The target is an HMA domain-containing protein.

Target sequence, whose residues carry no prefix below: MSRIYHVYALSDRLKAKRIEGEIAKVDGVKDIRISEDLNEMNIEVDTGKISAVMERVVNICSRISYGCEVKYKFI

Starting antibody Fv, with heavy (H:) and light (L:) chains each numbered sequentially: VH: EVQLQQSGAELVRPGASVKLSCKASGYTFTDSNIHWVKQTPVHGLEWIGAIDPEIGLTVYNQKFKGKATLTADISSTTAYMELRSLTSEDSAVYFCISLIFDEPNDYWGQGTTLTVSS VL: DIVMTQSPSSLAVSAGEKVTLSCKSSQSLVLKGNGINALAWYQQKPGLSPTLLIYWGSKRLSGVPDRFTGSGSGTDFTLTITSVQAEDLAVYYCKQDLDLATFGGGTKLEIK

The predicted pose of the binder on its target:
């Protein structure tokens, strides 16, 4: 299932690509894309794994980009 | 302590190429992106581009595409910038900068002076 | 391209005075979705490399003295130095990193 998250405090295009690459390696991730304006990410996750995956995603983002946060986008 | 040691001053002729180096120490080189900046009295500070040494991906300022080529060698923890087809407009001080992950700070090398003269 | 304009180009003040340096961008530097400004201030002392003072428009880097204050939002930014000291002799640059990176032309601060 796919989910969209707001990405905060990310303006570096290279860090965004590094983040995508690290998230793609997380068990249960089928697809990951950060938008070109760096403000959103779309992640496709195996059924039942979203909670564990998102814990890893938050850690990856903050480790690579100082202050970077990810929050669920309510539509 | 984090250090970026840049190669020494260069005096070169128009039309030549030069390869500037930036040796990083005191941190995990692959947990950073390396940026390059040109400084002249006329244009001030101009951003040239950046490289992620781990994945080899580069981004360039459009003005410097075709002029600058960024590379990195993980085993020597050294970043490089090659400048080709040199003209007097390439005379400047060039800085390398490490943006270490999980830090708000950036770390600048001491600068390399390039003089292009006939 | 985002153009960064700094003013004044230079000024001289006595130690202990307050100074205000201006930086204006041709486009809003607010990161969409979170209100953070992609704006930094750097100090370059004579003969040395630039060093970061302020990031996100107003956040002081650890170790930077309290007399340095970044303020402003969107397109208009200010670096304020209260009680200027002799070691503050430098050129001050602003930089945007919302889209690639662009520096302002700098402001040279001299101490009488």

Every structure and binding change described here is a computed prediction, and none has been measured.

Problem: Would H:P104D/L:Y55K be a step backward for this binder?

Solution: No, the prediction is more like standing still, and the starting design remains the parent sequence. H:P104 in CDR-H3 and the framework residue L:Y55 both rest against target Y66, and neither charged replacement keeps a steady contact. The variant also binds in a different modelled pose, so it says little about what those contacts are worth in the original one.

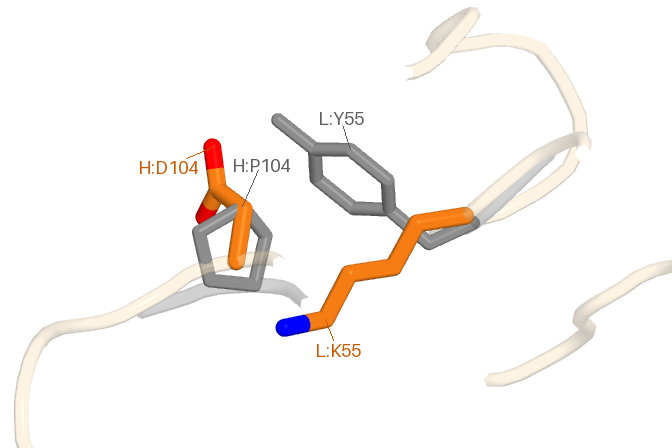
H:P104D/L:Y55K with the old binder laid onto the new pose, old side chains gray and new ones orange; target residues, blue in the close-ups, are too distant to appear here. Only one of the repeated predictions is pictured each time, with dashes for its possible hydrogen bonds; the text counts only contacts that most of the models share.

Problem: Does H:D52W/H:T58V make this a better binder?

Solution: No, it is predicted to be a far worse one, and both swaps are dropped. In CDR-H2, H:D52 forms a salt bridge with target R18, while H:T58 only grazes L14. The variant cannot be placed on the target with confidence. Trading a small acid for a bulky, neutral ring beside an arginine is a plausible cause, but the two swaps are not tested apart.

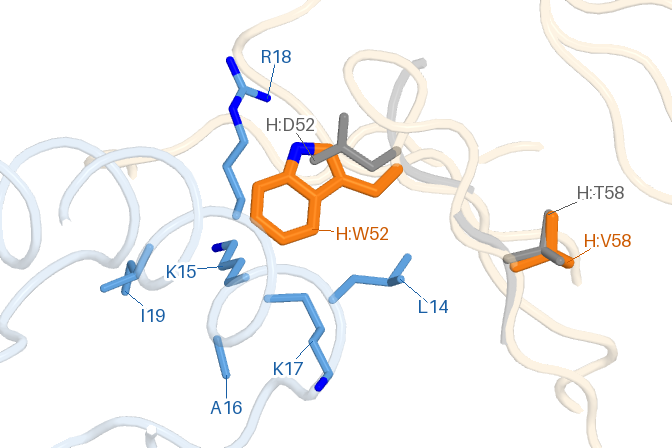
H:D52W/H:T58V laid onto the parent's pose, with target residues L14 through I19.

Problem: What verdict would you give H:N33Y/H:P104Y for binding the target?

Solution: Very unfavourable; predicted binding falls steeply, and the parent sequence stays. H:N33 in CDR-H1 lies against target L14, and H:P104 against Y66. With tyrosines at both positions, no reliable pose emerges. One or both rings may be too large for the space available.

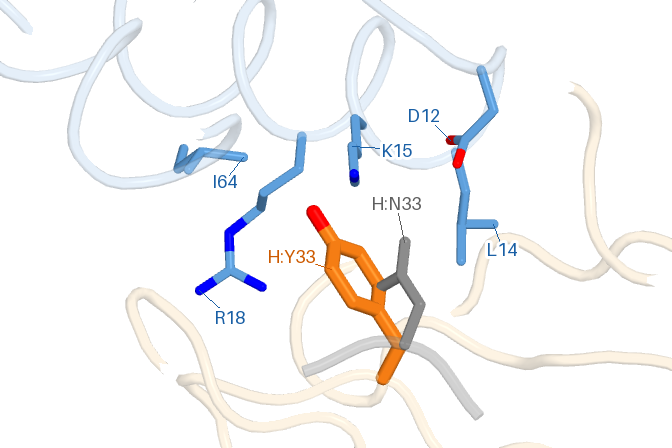
H:N33Y with target D12, L14, K15, R18 and I64.

Problem: Would H:E54L/H:I55Y be a step backward?

Solution: No, it is a predicted step forward, and this variant becomes the parent sequence. Both CDR-H2 positions touch target R18 before and after the swaps. H:Y55 also reaches farther along that helix, lying against G21 and hydrogen bonding to E22 and K25. Elsewhere, L:L100 picks up a contact with R13, and H:L57 loses its contact with L14.

Leucine suits the hydrocarbon stem of an arginine, and a glycine leaves room on a helix for a ring to lie flat. Either could help, and the gain belongs to the pair.

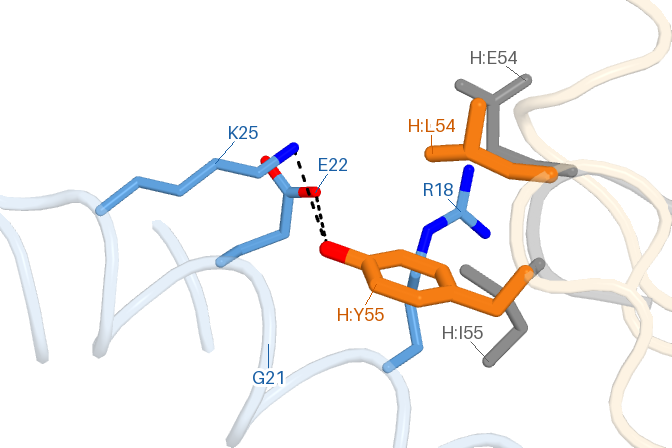
H:E54L/H:I55Y with target R18, G21, E22 and K25.

Problem: Does H:D102G make this a better binder?

Solution: Yes, by prediction it does, and the swap is carried forward. H:D102 in CDR-H3 leans on target R63 and shares a backbone-to-backbone hydrogen bond with it. Glycine keeps that bond and adds another to the backbone of I64, while the L:L100 contact with R13 disappears. Having no side chain probably lets the loop settle closely against this target helix.

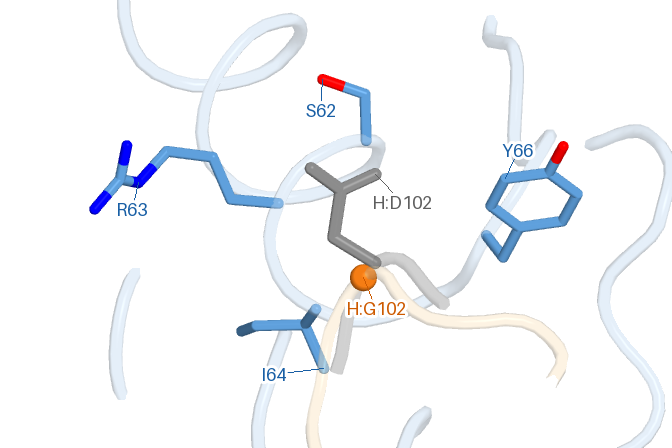
H:D102G with target S62, R63, I64 and Y66.

Problem: What verdict would you give L:Y55V?

Solution: Unfavourable; modelled binding goes down, so the tyrosine stays. L:Y55 sits against target Y66, whereas valine makes no lasting contact. On the heavy chain, H:Y55 also loses a hydrogen bond to the backbone of G21. Valine seems too short to reach Y66 in this pose. The earlier lysine lost the same contact without penalty, but with a second swap and a different pose.

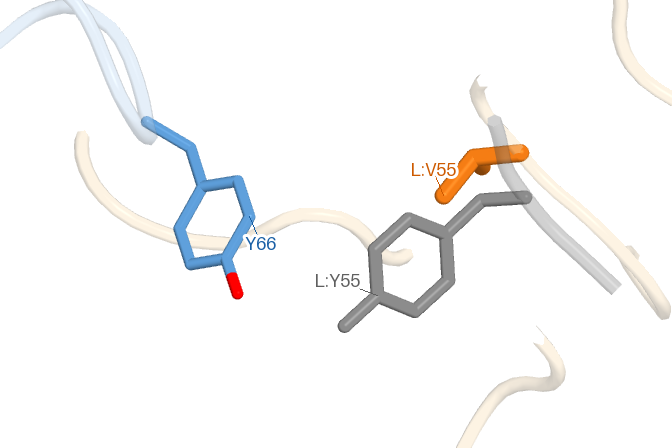
L:Y55V with target Y66.

Problem: Would H:N33Q be a step backward?

Solution: Yes, predicted binding worsens, and the swap is set aside. Like the asparagine, glutamine touches target L14, and it adds a contact with K15 and a hydrogen bond to D12. Meanwhile, H:G102 loses its bond to I64. The longer side chain may nudge the neighbouring loop out of place, though the contacts do not settle this. Extra contacts at one residue need not improve the whole interface.

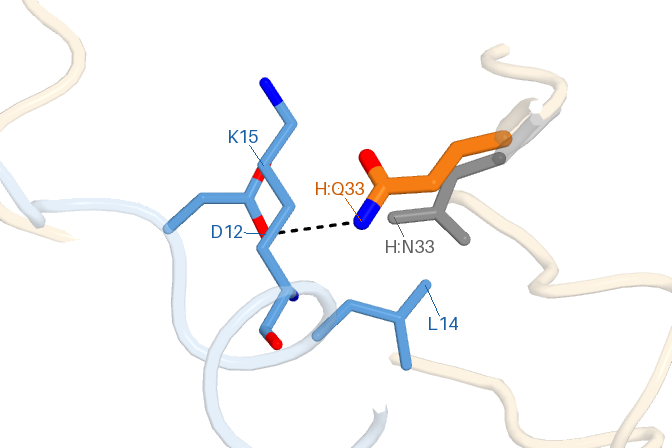
H:N33Q with target D12, L14 and K15.

Problem: Does H:N33S/H:L99V make this a better binder?

Solution: No, a worse one in the model, so the parent sequence is unchanged. H:S33 only brushes target L14, where asparagine sat firmly. In CDR-H3, H:L99 has a faint contact with D12, and valine has an equally faint one with K15. L:L100 regains R13, but H:Y55 loses its bond to the G21 backbone. Shortening both side chains may leave this patch loosely filled, although neither can be blamed alone.

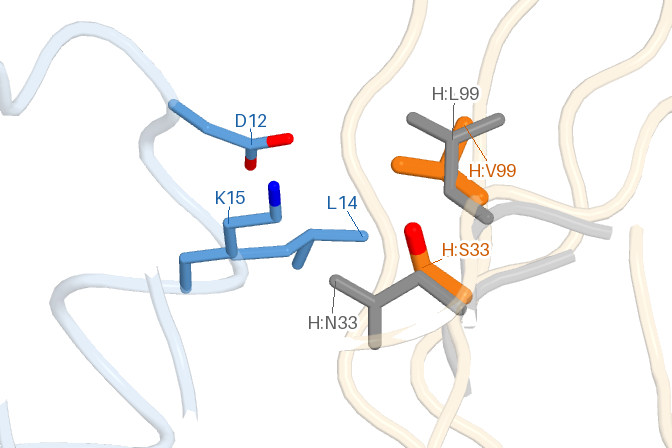
H:N33S/H:L99V with target D12, L14 and K15.

Problem: What verdict would you give H:L99D?

Solution: Favourable; predicted binding goes up, and the swap joins the parent sequence. Where leucine hardly reached target D12, aspartate forms a salt bridge with K15. L:W56 in CDR-L2 also gains a contact with G67, while H:G102 gives up its bond to I64. The new acid lies near the like charge of D12, but giving K15 a polar partner appears to outweigh that repulsion.

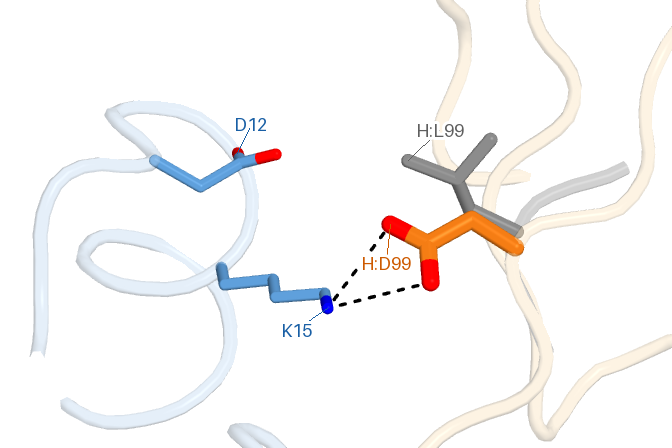
H:L99D with target D12 and K15.

Problem: Would L:L31A be a step backward?

Solution: Yes, computed binding weakens, and the leucine is kept. L:L31 in CDR-L1 nestles against A9 in a target loop, while alanine holds no steady contact. The salt bridge between L:D99 in CDR-L3 and target R13 goes too. The leucine probably supplies both a hydrophobic contact and a brace for the light chain along this loop.

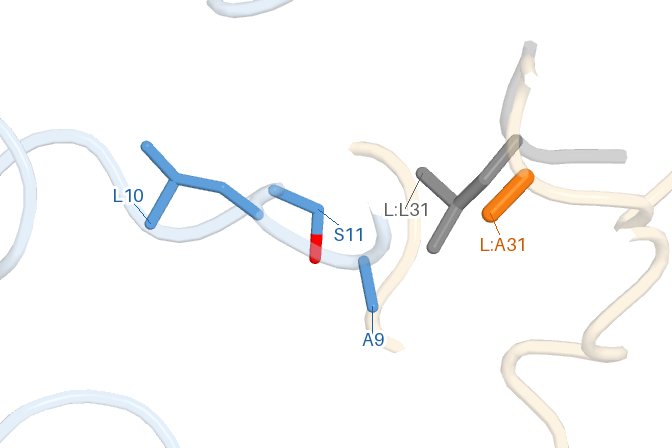
L:L31A with target A9, L10 and S11.

Problem: Does H:I34M/L:N34S make this a better binder?

Solution: No, it is predicted to be about the same, and neither swap is adopted. Heavy-chain position 34 in CDR-H1 has no consistent target contact as isoleucine or methionine. In CDR-L1, serine lies against target Y8 just as asparagine does. H:G102 recovers its bond to I64 and L:I36 touches A9, while L:W56 loses G67. These small shifts seem to balance out.

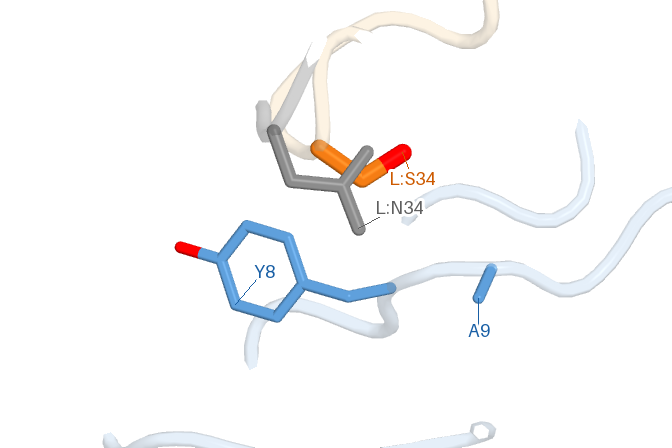
L:N34S with target Y8 and A9.

Problem: What verdict would you give H:Y55L?

Solution: Neutral; predicted binding is essentially flat, and the parent sequence keeps its tyrosine. Leucine still rests on target R18 but gives up the contact with G21 and the hydrogen bonds to G21, E22 and K25. H:G102 regains its bond to I64. The tyrosine's hydrogen bonds therefore look dispensable, perhaps because water serves those polar groups about as well. Covering R18 with H:L54 and its neighbour may matter more.

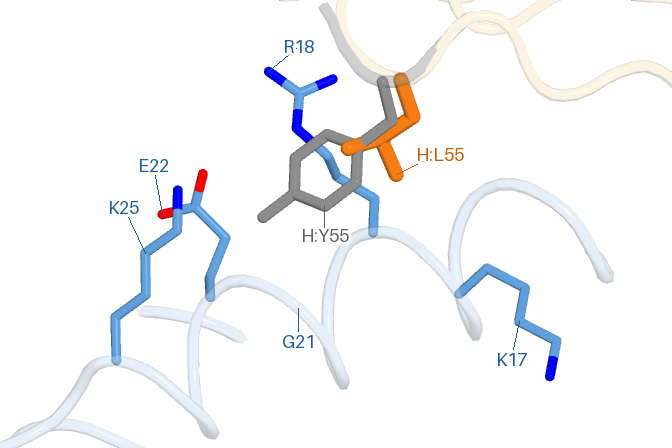
H:Y55L with target K17, R18, G21, E22 and K25.

Problem: Would H:G102S be a step backward?

Solution: Yes, binding is expected to worsen, so glycine remains. Serine loses the backbone hydrogen bond to target R63 and only skims R63 and Y66. L:Y55 also loses a hydrogen bond to Y66. Since aspartate and serine both fare worse than glycine, this turn of the loop probably benefits from glycine's small size or backbone freedom.

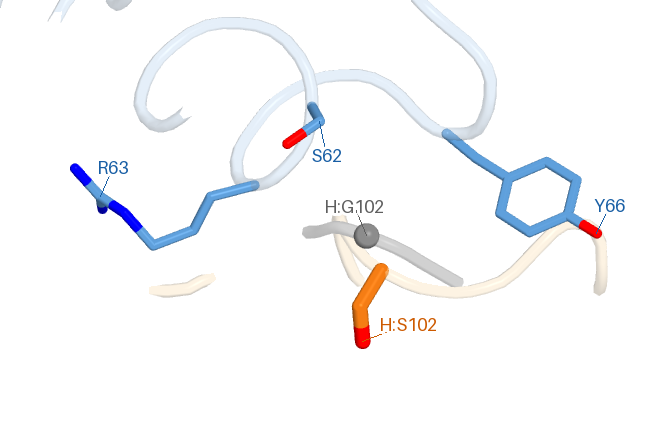
H:G102S with target S62, R63 and Y66.

Problem: Does H:T30Q make this a better binder?

Solution: No, the model finds it no different, and the swap is left out. This CDR-H1 position hydrogen bonds to target R18 through its backbone, which glutamine can do as well as threonine. The bond from H:G102 to I64 returns, again without a predicted benefit.

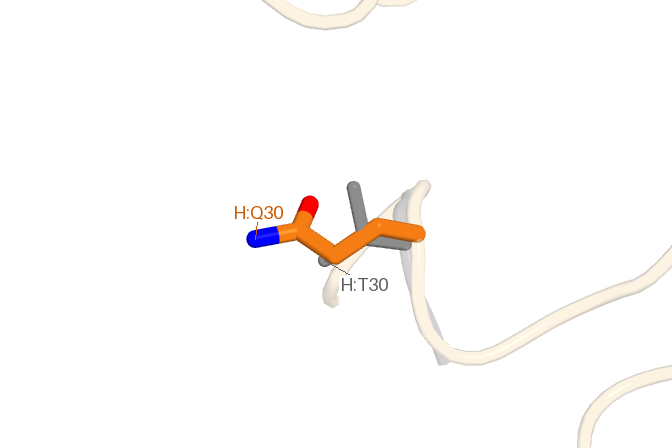
H:T30Q, with no target residue near enough to be drawn.

Problem: What verdict would you give H:D99N/L:D97T?

Solution: Neutral; computed binding holds roughly level, and the parent sequence stands. H:N99 replaces the salt bridge to target K15 with a hydrogen bond and removes the like charge beside D12, changes that may offset each other. In CDR-L3, L:T97 keeps the backbone hydrogen bond that L:D97 makes to S11. H:G102 once more bonds to I64.

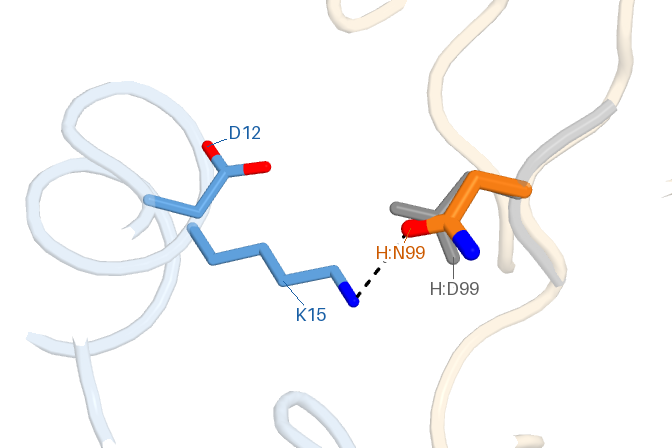
H:D99N with target D12 and K15.

The best design overall carries H:E54L/H:I55Y/H:L99D/H:D102G. It is predicted to bind far better than the starting design, with a confidently modelled interface.

Final sequence: VH: EVQLQQSGAELVRPGASVKLSCKASGYTFTDSNIHWVKQTPVHGLEWIGAIDPLYGLTVYNQKFKGKATLTADISSTTAYMELRSLTSEDSAVYFCISDIFGEPNDYWGQGTTLTVSS VL: DIVMTQSPSSLAVSAGEKVTLSCKSSQSLVLKGNGINALAWYQQKPGLSPTLLIYWGSKRLSGVPDRFTGSGSGTDFTLTITSVQAEDLAVYYCKQDLDLATFGGGTKLEIK

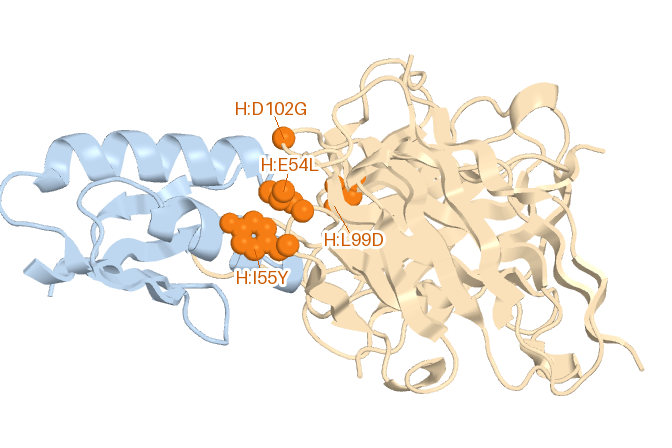
The whole final complex, with the target pale blue, the binder pale orange and the side chains that differ from the start as orange spheres.

So what does this target want? Along the helix bearing L14, K15 and R18, the predictions favour a mix of polar partners and hydrophobic cover. R18 pairs with the acid H:D52 and is flanked by H:F101, H:L54 and either tyrosine or leucine at H:55. K15 prefers a polar partner at H:99, with aspartate beating leucine and asparagine holding level in a double swap. Beside L14, asparagine at H:33 does better than any variant that replaces it.

Elsewhere, the predictions favour glycine at H:102 against the R63 backbone, tyrosine at L:55 against Y66, and a hydrophobic side chain as long as leucine at L:31 against A9. The backbone contacts at H:30 and L:97 tolerate the swaps tried. The predictions argue against adding a side chain at H:102, shortening L:31 or L:55, and lengthening H:33. Bulky aromatics at H:33, H:52 or H:104 also call for caution, although they appear only in paired swaps.